A helical minibinder against a bacterial retroviral aspartyl protease

The site on this target, a retroviral aspartyl protease from bacteria, posed a problem of mixed chemistry. Its loops and strands presented aromatic rings, prolines and aliphatic side chains among charged groups and exposed backbone, so a binder had to cover nonpolar surface while accommodating polar neighbours. All structures and outcomes here were predicted by computation, and none was verified by experiment.

Target sequence, possibly a single domain of the protein: MGRIVTQVAVENFAFPDQRVEFAAMVDTGASHLTLPQAWKEKLGDYPINREETLYMADQSTVVGQVCGPVKIEIEGFEPIASEVLFIDMSPAEGSYEPLLGYIPLEQSKAAVDMLGHRLVPVKHLDLK

Starting binder, 76 residues: PSPEDRLLTRQILGHLDEARQLAKQMPPELSRNFLNFLGRIENNFKKSSVARKRKAVEHMVDFIAFARQLFDIINQ

This is the structural model for those sequences.
Amino acid sequence: MGRIVTQVAVENFAFPDQRVEFAAMVDTGASHLTLPQAWKEKLGDYPINREETLYMADQSTVVGQVCGPVKIEIEGFEPIASEVLFIDMSPAEGSYEPLLGYIPLEQSKAAVDMLGHRLVPVKHLDLK
Amino acid sequence: PSPEDRLLTRQILGHLDEARQLAKQMPPELSRNFLNFLGRIENNFKKSSVARKRKAVEHMVDFIAFARQLFDIINQ
Repeated sequence: MGRIVTQVAVENFAFPDQRVEFAAMVDTGASHLTLPQAWKEKLGDYPINREETLYMADQSTVVGQVCGPVKIEIEGFEPIASEVLFIDMSPAEGSYEPLLGYIPLEQSKAAVDMLGHRLVPVKHLDLK
Repeated sequence: PSPEDRLLTRQILGHLDEARQLAKQMPPELSRNFLNFLGRIENNFKKSSVARKRKAVEHMVDFIAFARQLFDIINQ
């Protein structure tokens, strides 16, 4: 799959001034919107906060924190309420690389246009 | 307060009441966390401008949909 990057914003419903905007790489192999652990404090407290173990393709494991609800806004789509996964993530060249997984994509009714390297509404998928 | 402010306030409080009813049916620890969270939303809403209240109404629709989905999963 070609590299698809989209603009995303995340906000805590109880702390609306704690909003983070960023580019995220679309990765349907990931389940959640996946963010650096370092951003967790920027977004305040969460009523849902659980630990999960992730199994990577190389059979290694990573422990992450699933938190929510958060408001997620994918550029071009209506906002949704969802969970985010925080993991220990190292920045590349001074910036982090968030992943936009399949759960927020499905909630937003977004489909991947492989040829156009972009997200499109589900109804447009049939028109290609 | 203006007519728009009163309308938006009524809409937000209605959404919060719906979310509270769902939260009360959740397992005790989750219920307590959600009810505290909803109280914080209400407090921030009460301090907010008409413009922020207008945006809050939009956000609360999504939030209620999320809370309902979570409740449905828990009560399978």

The binder met the target with its second and third helices. Each step made one or more replacements in the best design so far, initially the starting binder, and was judged against it.

Step 1 put methionine in place of Phe34 on helix 2 and phenylalanine in place of His59 on helix 3, and underperformed in silico. Phe34 had rested on the target's Pro47, Ile48 and Pro69, while His59 had touched target Phe13 and hydrogen-bonded to target Lys71. Phenylalanine could not supply that bond, but the variant had no reliable pose, and neither replacement could be blamed alone.

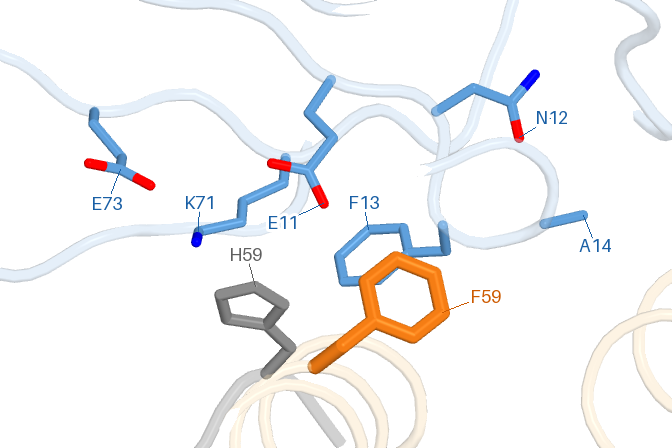
Phenylalanine (orange) in place of His59 (gray), overlaid on the earlier pose, with target residues including Glu11, Phe13 and Lys71 in blue. The close-ups each come from a single predicted structure, whose polar contacts are dashed; the text counts only contacts that most of the models share.

In step 2, histidine in place of Asn33 on helix 2 underperformed in silico. The asparagine had lain against target Pro47 and hydrogen-bonded to its backbone. The bulkier ring may have missed that geometry, although its placement was too uncertain to tell.

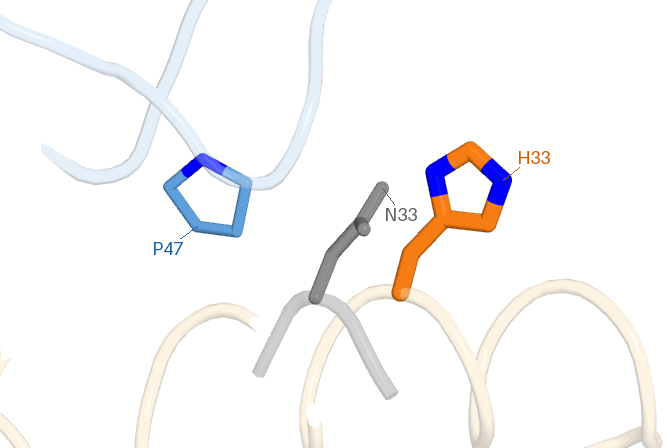
Histidine in place of Asn33, beside target Pro47.

Step 3 combined serine in place of Phe37 with proline in place of Arg52, and the pair underperformed in silico. From helix 2, Phe37 had covered the target's Asn12, Phe13, Ala14 and Pro47, and from helix 3, Arg52 had formed a salt bridge with target Asp17. No dependable complex emerged. Serine offered little surface for packing, and proline lacked the charge and could distort a helix, so either might have been responsible.

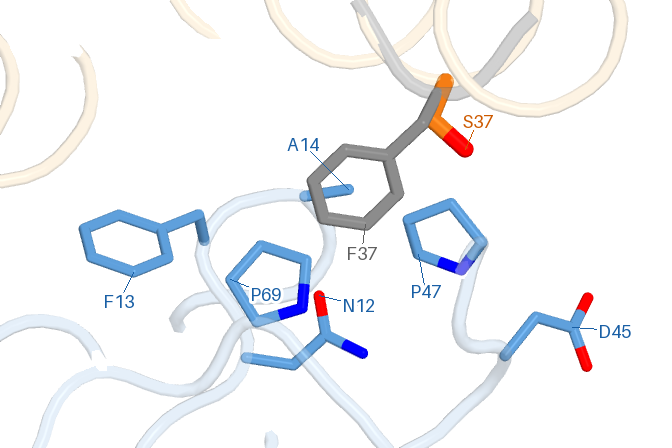
Serine in place of Phe37, overlaid on the earlier pose, near target Asn12, Phe13, Ala14 and Pro47.

With methionine in place of Phe37, step 4 underperformed in silico. Its contacts could not be established. Since methionine is also nonpolar, the result suggested that the breadth and rigidity of the ring helped it span target Phe13 and Pro47.

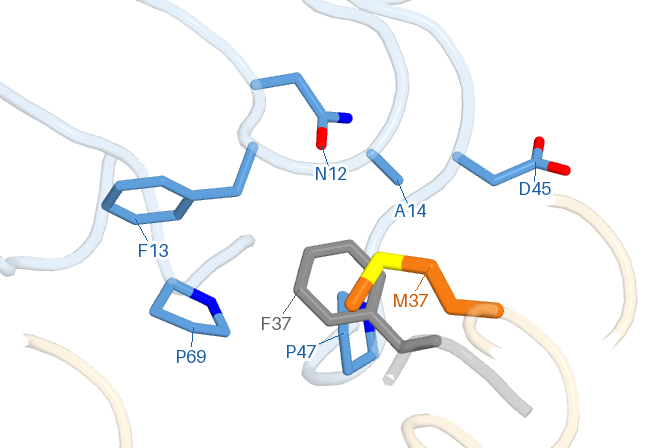
Methionine in place of Phe37, among target Phe13, Ala14, Asp45 and Pro47.

Aspartate in place of Asn33, in step 5, underperformed in silico. The binding geometry was unresolved, but aspartate keeps asparagine's shape while adding a negative charge and giving up its hydrogen-bond donor. It probably could not maintain the bond to the backbone of target Pro47.

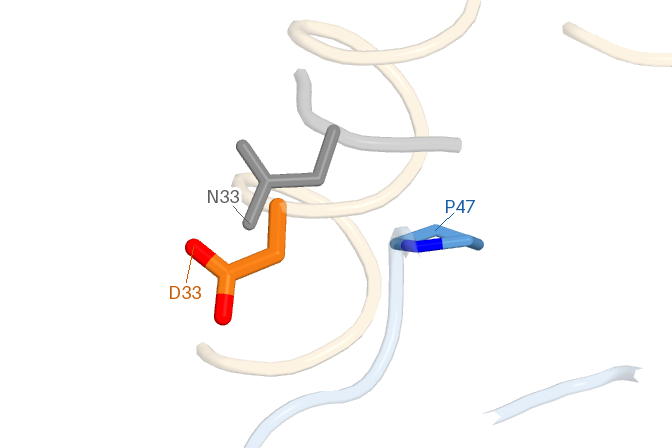
Aspartate in place of Asn33, next to target Pro47.

Step 6, with leucine in place of Asn44 on helix 2, underperformed in silico. Asn44 had hydrogen-bonded to the backbone of target Ala14, which a leucine side chain cannot do. That loss was a plausible cause, though there was no trustworthy pose to confirm it.

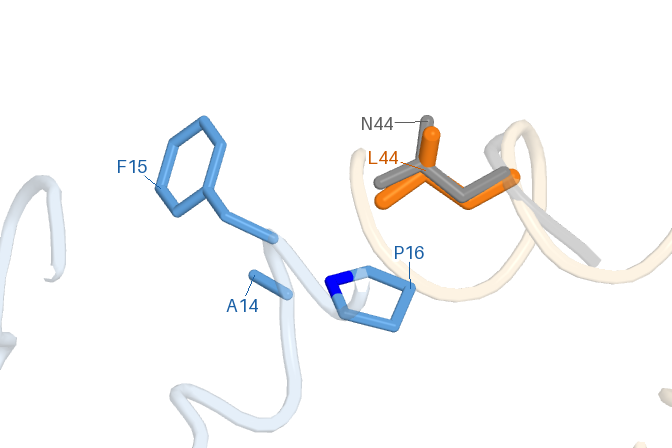
Leucine in place of Asn44, overlaid on the earlier pose, by target Ala14, Phe15 and Pro16.

Step 7 introduced tyrosine in place of Leu30 and isoleucine in place of Phe34, both on helix 2, and underperformed in silico. Leu30 had only grazed target Pro47 and Ile48, whereas Phe34 had packed against both. The new contacts were uncertain. Both variants lacking Phe34 had fallen short, hinting that its ring mattered, but each carried a second replacement.

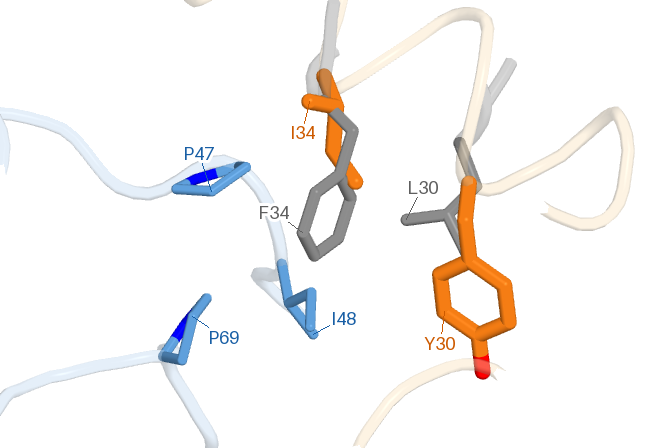
Isoleucine in place of Phe34 and tyrosine in place of Leu30, with target Pro47, Ile48 and Pro69.

In step 8, isoleucine in place of Asn33 underperformed in silico. A nonpolar side chain might have suited the ring of target Pro47, yet no convincing arrangement was found. As with aspartate, the missing donor for the backbone hydrogen bond offered a possible explanation.

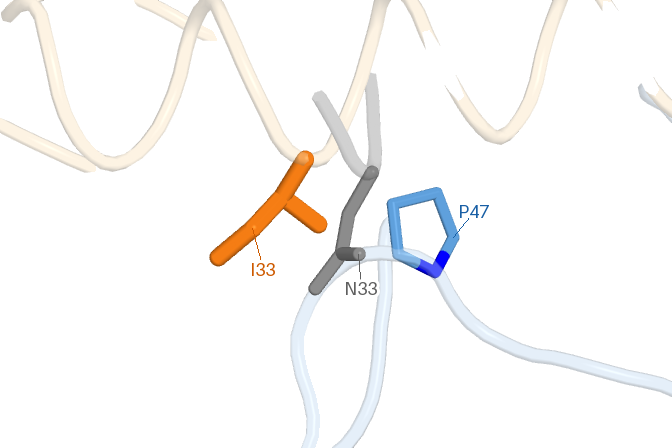
Isoleucine in place of Asn33, alongside target Pro47.

Tryptophan in place of Asn44 underperformed in silico in step 9. The variant could not be positioned reliably. Together with the leucine result, this suggested that a small polar group suited the backbone at target Ala14 better than a bulky, largely nonpolar one.

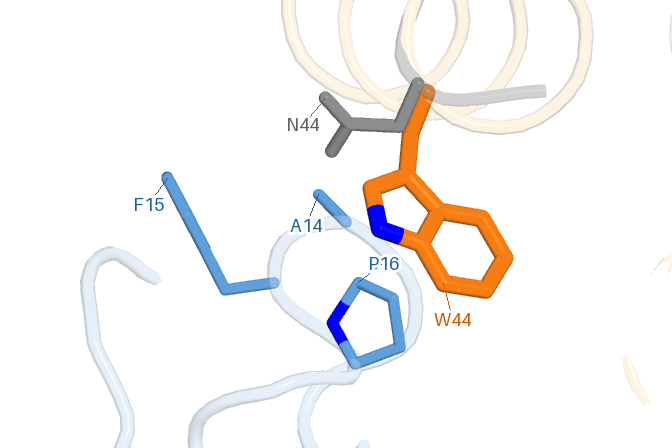
Tryptophan in place of Asn44, overlaid on the earlier pose, near target Ala14, Phe15 and Pro16.

Step 10 put lysine in place of Arg40 on helix 2 and arginine in place of Asp72 on helix 3, and outperformed the starting binder in silico. Lys40 kept the salt bridge that arginine had made with target Asp45 and also leaned on target Phe15. Neither residue at binder position 72 held a lasting contact with the target. The added packing may have helped, but so might the shift in overall charge, and the two replacements were never separated. Both were carried forward.

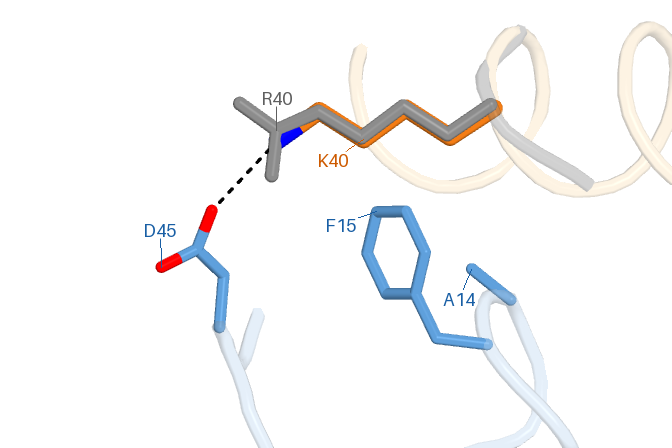
Lysine in place of Arg40, with target Ala14, Phe15 and Asp45.

Step 11 paired arginine in place of Lys55 with valine in place of Phe66, both on helix 3, and underperformed the new best design by a wide margin in silico. Lys55 had sat near the like charge of target Lys71, and arginine remained positive. Phe66 had reached across the target's Ile48, Pro69, Ala81, Ser82 and Glu83, a surface valine was probably too small to cover. With two replacements and no credible pose, that remained an inference.

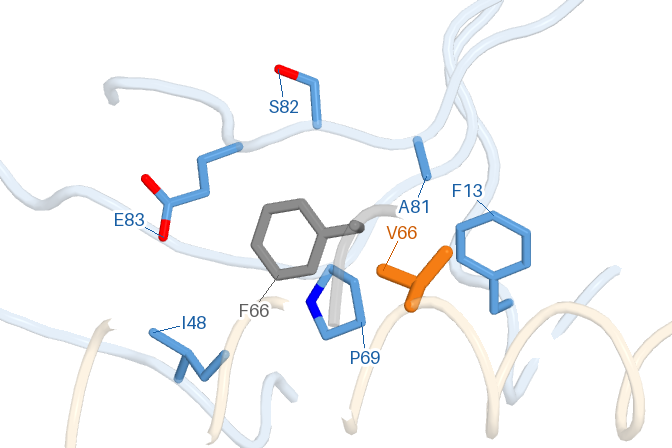
Valine in place of Phe66, facing target Ile48, Pro69, Ala81, Ser82 and Glu83.

In step 12, isoleucine in place of Leu70 on helix 3 greatly underperformed in silico. Leu70 had nestled against target Ile48, and the variant's contacts were undetermined. Branching nearer the backbone may have disturbed the fit or the helix, but the old contact hardly explained so large a drop.

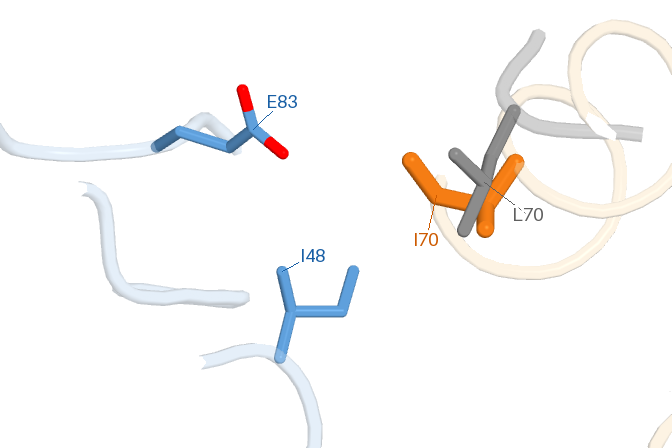
Isoleucine in place of Leu70, near target Ile48 and Glu83.

With glutamine in place of Asn33, step 13 underperformed heavily in silico. The amide was retained on a longer side chain, which may have misaligned it with the backbone of target Pro47. The model settled on no clear complex in which to check this.

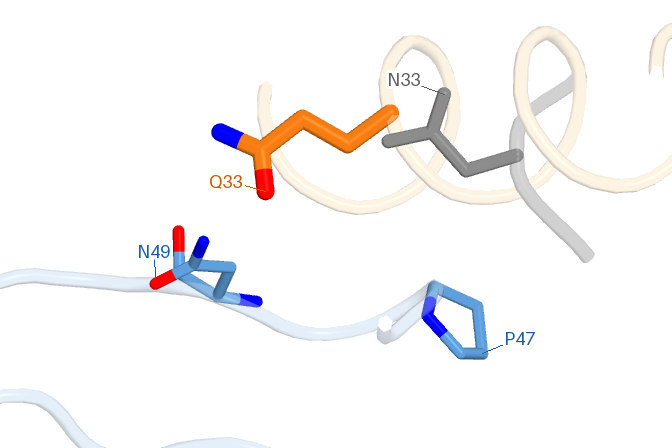
Glutamine in place of Asn33, with target Pro47 and Asn49.

Step 14, with leucine in place of Asp62 on helix 3, far outperformed the best design so far in silico. In that design the aspartate had merely brushed target Pro79, Ile80 and Ala81, whereas leucine packed against target Phe13, Pro79 and Ile80. Exchanging a carboxylate, which is costly to remove from water, for a hydrocarbon probably let the helix cover this nonpolar patch. Leu62 was kept.

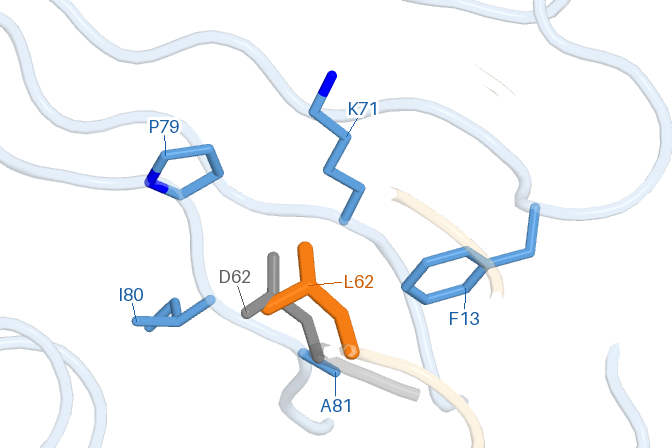
Leucine in place of Asp62, among target Phe13, Pro79, Ile80 and Ala81.

Step 15 brought methionine in place of Phe37 together with tyrosine in place of His59, and underperformed in silico. Met37 still touched target Ala14 and Pro47 but lost the ring's contacts with target Asn12 and Phe13. Tyr59 preserved histidine's interactions and added a hydrogen bond to target Glu11. The reduced packing was consistent with step 4, although a cost from tyrosine could not be excluded.

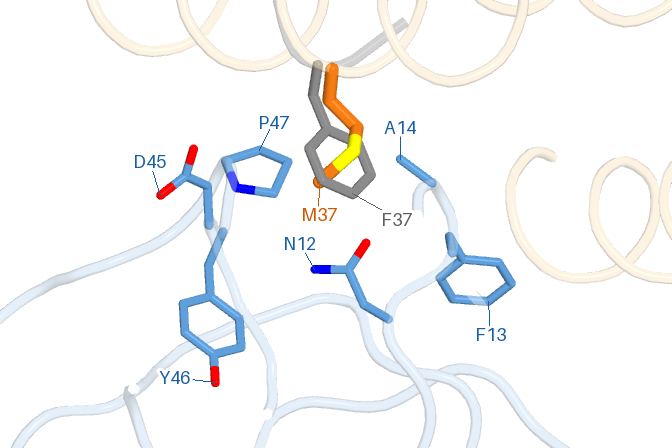
Methionine in place of Phe37, with target Asn12, Phe13, Ala14 and Pro47.

In step 16, aspartate in place of His59 outperformed the best design so far in silico. Packing against target Phe13 and Lys71 persisted, and the hydrogen bond to that lysine became a salt bridge. Further along the helix, binder Leu70 regained its contact with target Ile48. These gains apparently outweighed bringing a negative charge close to target Glu11, and Asp59 was carried forward.

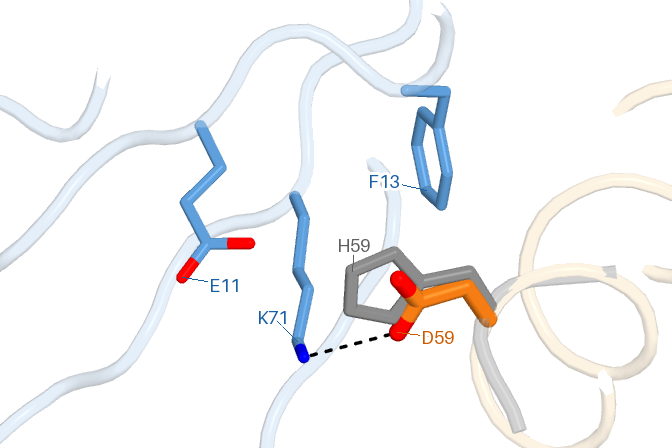
Aspartate in place of His59, beside target Glu11, Phe13 and Lys71.

Isoleucine in place of Arg52, in step 17, roughly matched the best design so far in silico. The salt bridge with target Asp17 disappeared, and isoleucine found no consistent partner. The bridge therefore seemed to contribute little, as is common for ion pairs exposed to water. Arg52 stayed.

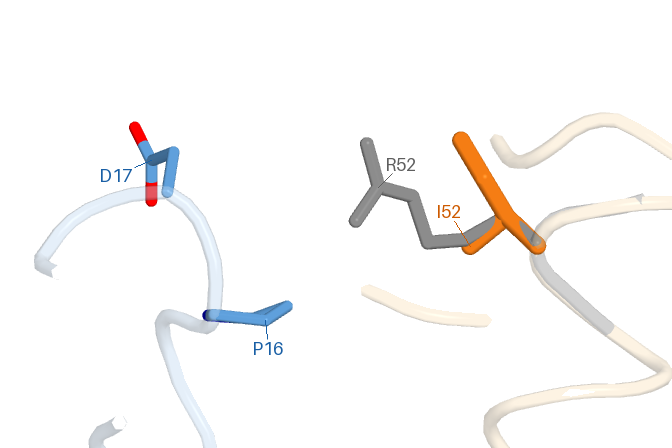
Isoleucine in place of Arg52, near target Pro16 and Asp17.

Step 18 put methionine in place of Lys55 and came out about level in silico. By then Lys55 formed a salt bridge with target Glu11 while remaining near target Lys71. Methionine made no stable contact, so the lost attraction and relieved repulsion may have cancelled. Binder Asn44 also lost its hydrogen bond to target Ala14, suggesting that this bond was dispensable here. The replacement was not kept.

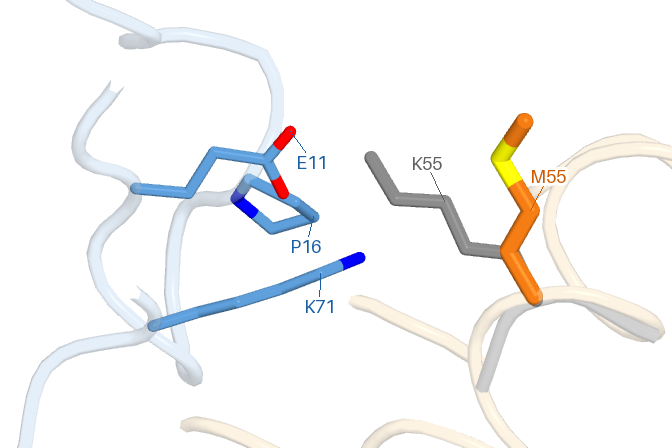
Methionine in place of Lys55, with target Glu11, Pro16 and Lys71.

In step 19, glutamine in place of Asn33 performed about as well as the best design so far in silico. It lay against target Pro47 without asparagine's backbone hydrogen bond. The same replacement had been very costly in step 13, so Leu62 and Asp59, added since, may have made the interface less dependent on that bond. Asn33 was retained.

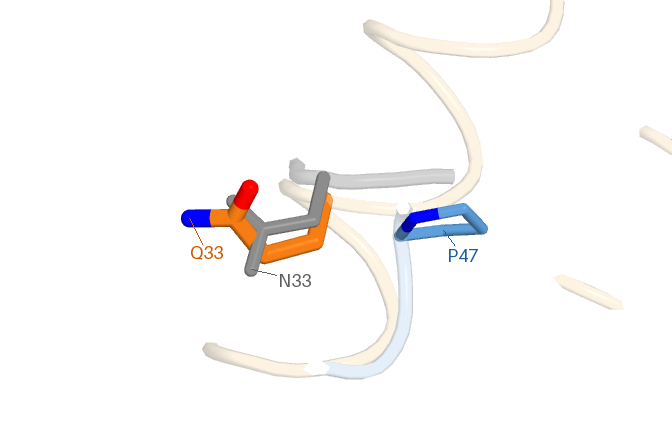
Glutamine in place of Asn33, next to target Pro47.

The best design overall came from step 16. It carried lysine in place of Arg40, aspartate in place of His59, leucine in place of Asp62 and arginine in place of Asp72. It far outperformed the start in silico, and its interface was predicted with confidence.

Final sequence: PSPEDRLLTRQILGHLDEARQLAKQMPPELSRNFLNFLGKIENNFKKSSVARKRKAVEDMVLFIAFARQLFRIINQ

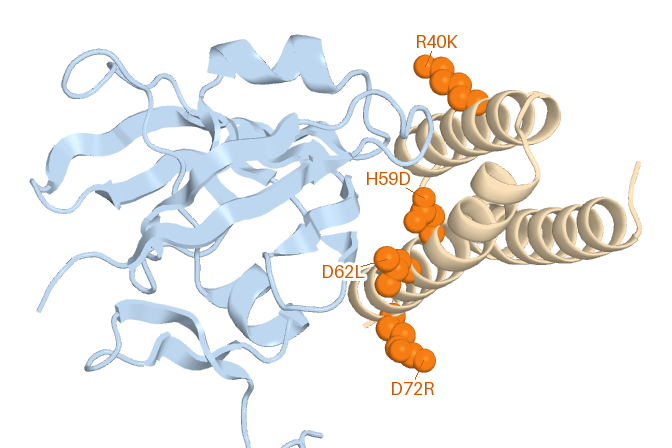
The whole final complex, with the target in pale blue, the binder in pale orange and the binder's changed side chains, Lys40, Asp59, Leu62 and Arg72, as orange spheres.

The predictions favored a broad nonpolar face over the target's Phe13, Ala14, Pro47, Ile48, Pro69 and Ile80. On the binder, this meant an aromatic ring at 37 and leucines at 62 and 70, with Leu62 giving the largest gain. Binder Phe34 and Phe66 also appeared valuable, though they were changed only in pairs, while Ile41 and Phe63 completed the face and went untested.

Around that face, the predictions favored an acidic side chain at binder position 59 opposite target Lys71, and short amides at 33 and 44 to meet the target backbone. Lysine at 40, beside target Asp45 and Phe15, was favored in combination with binder Arg72. Positions 52 and 55 each tolerated a nonpolar replacement, and 33 tolerated glutamine only in the improved interface. For predicted binding, the things to avoid were shrinking the central aromatic side chains, isoleucine at 70, bulky nonpolar groups in place of the amides, and a carboxylate at 62 against the target's nonpolar patch.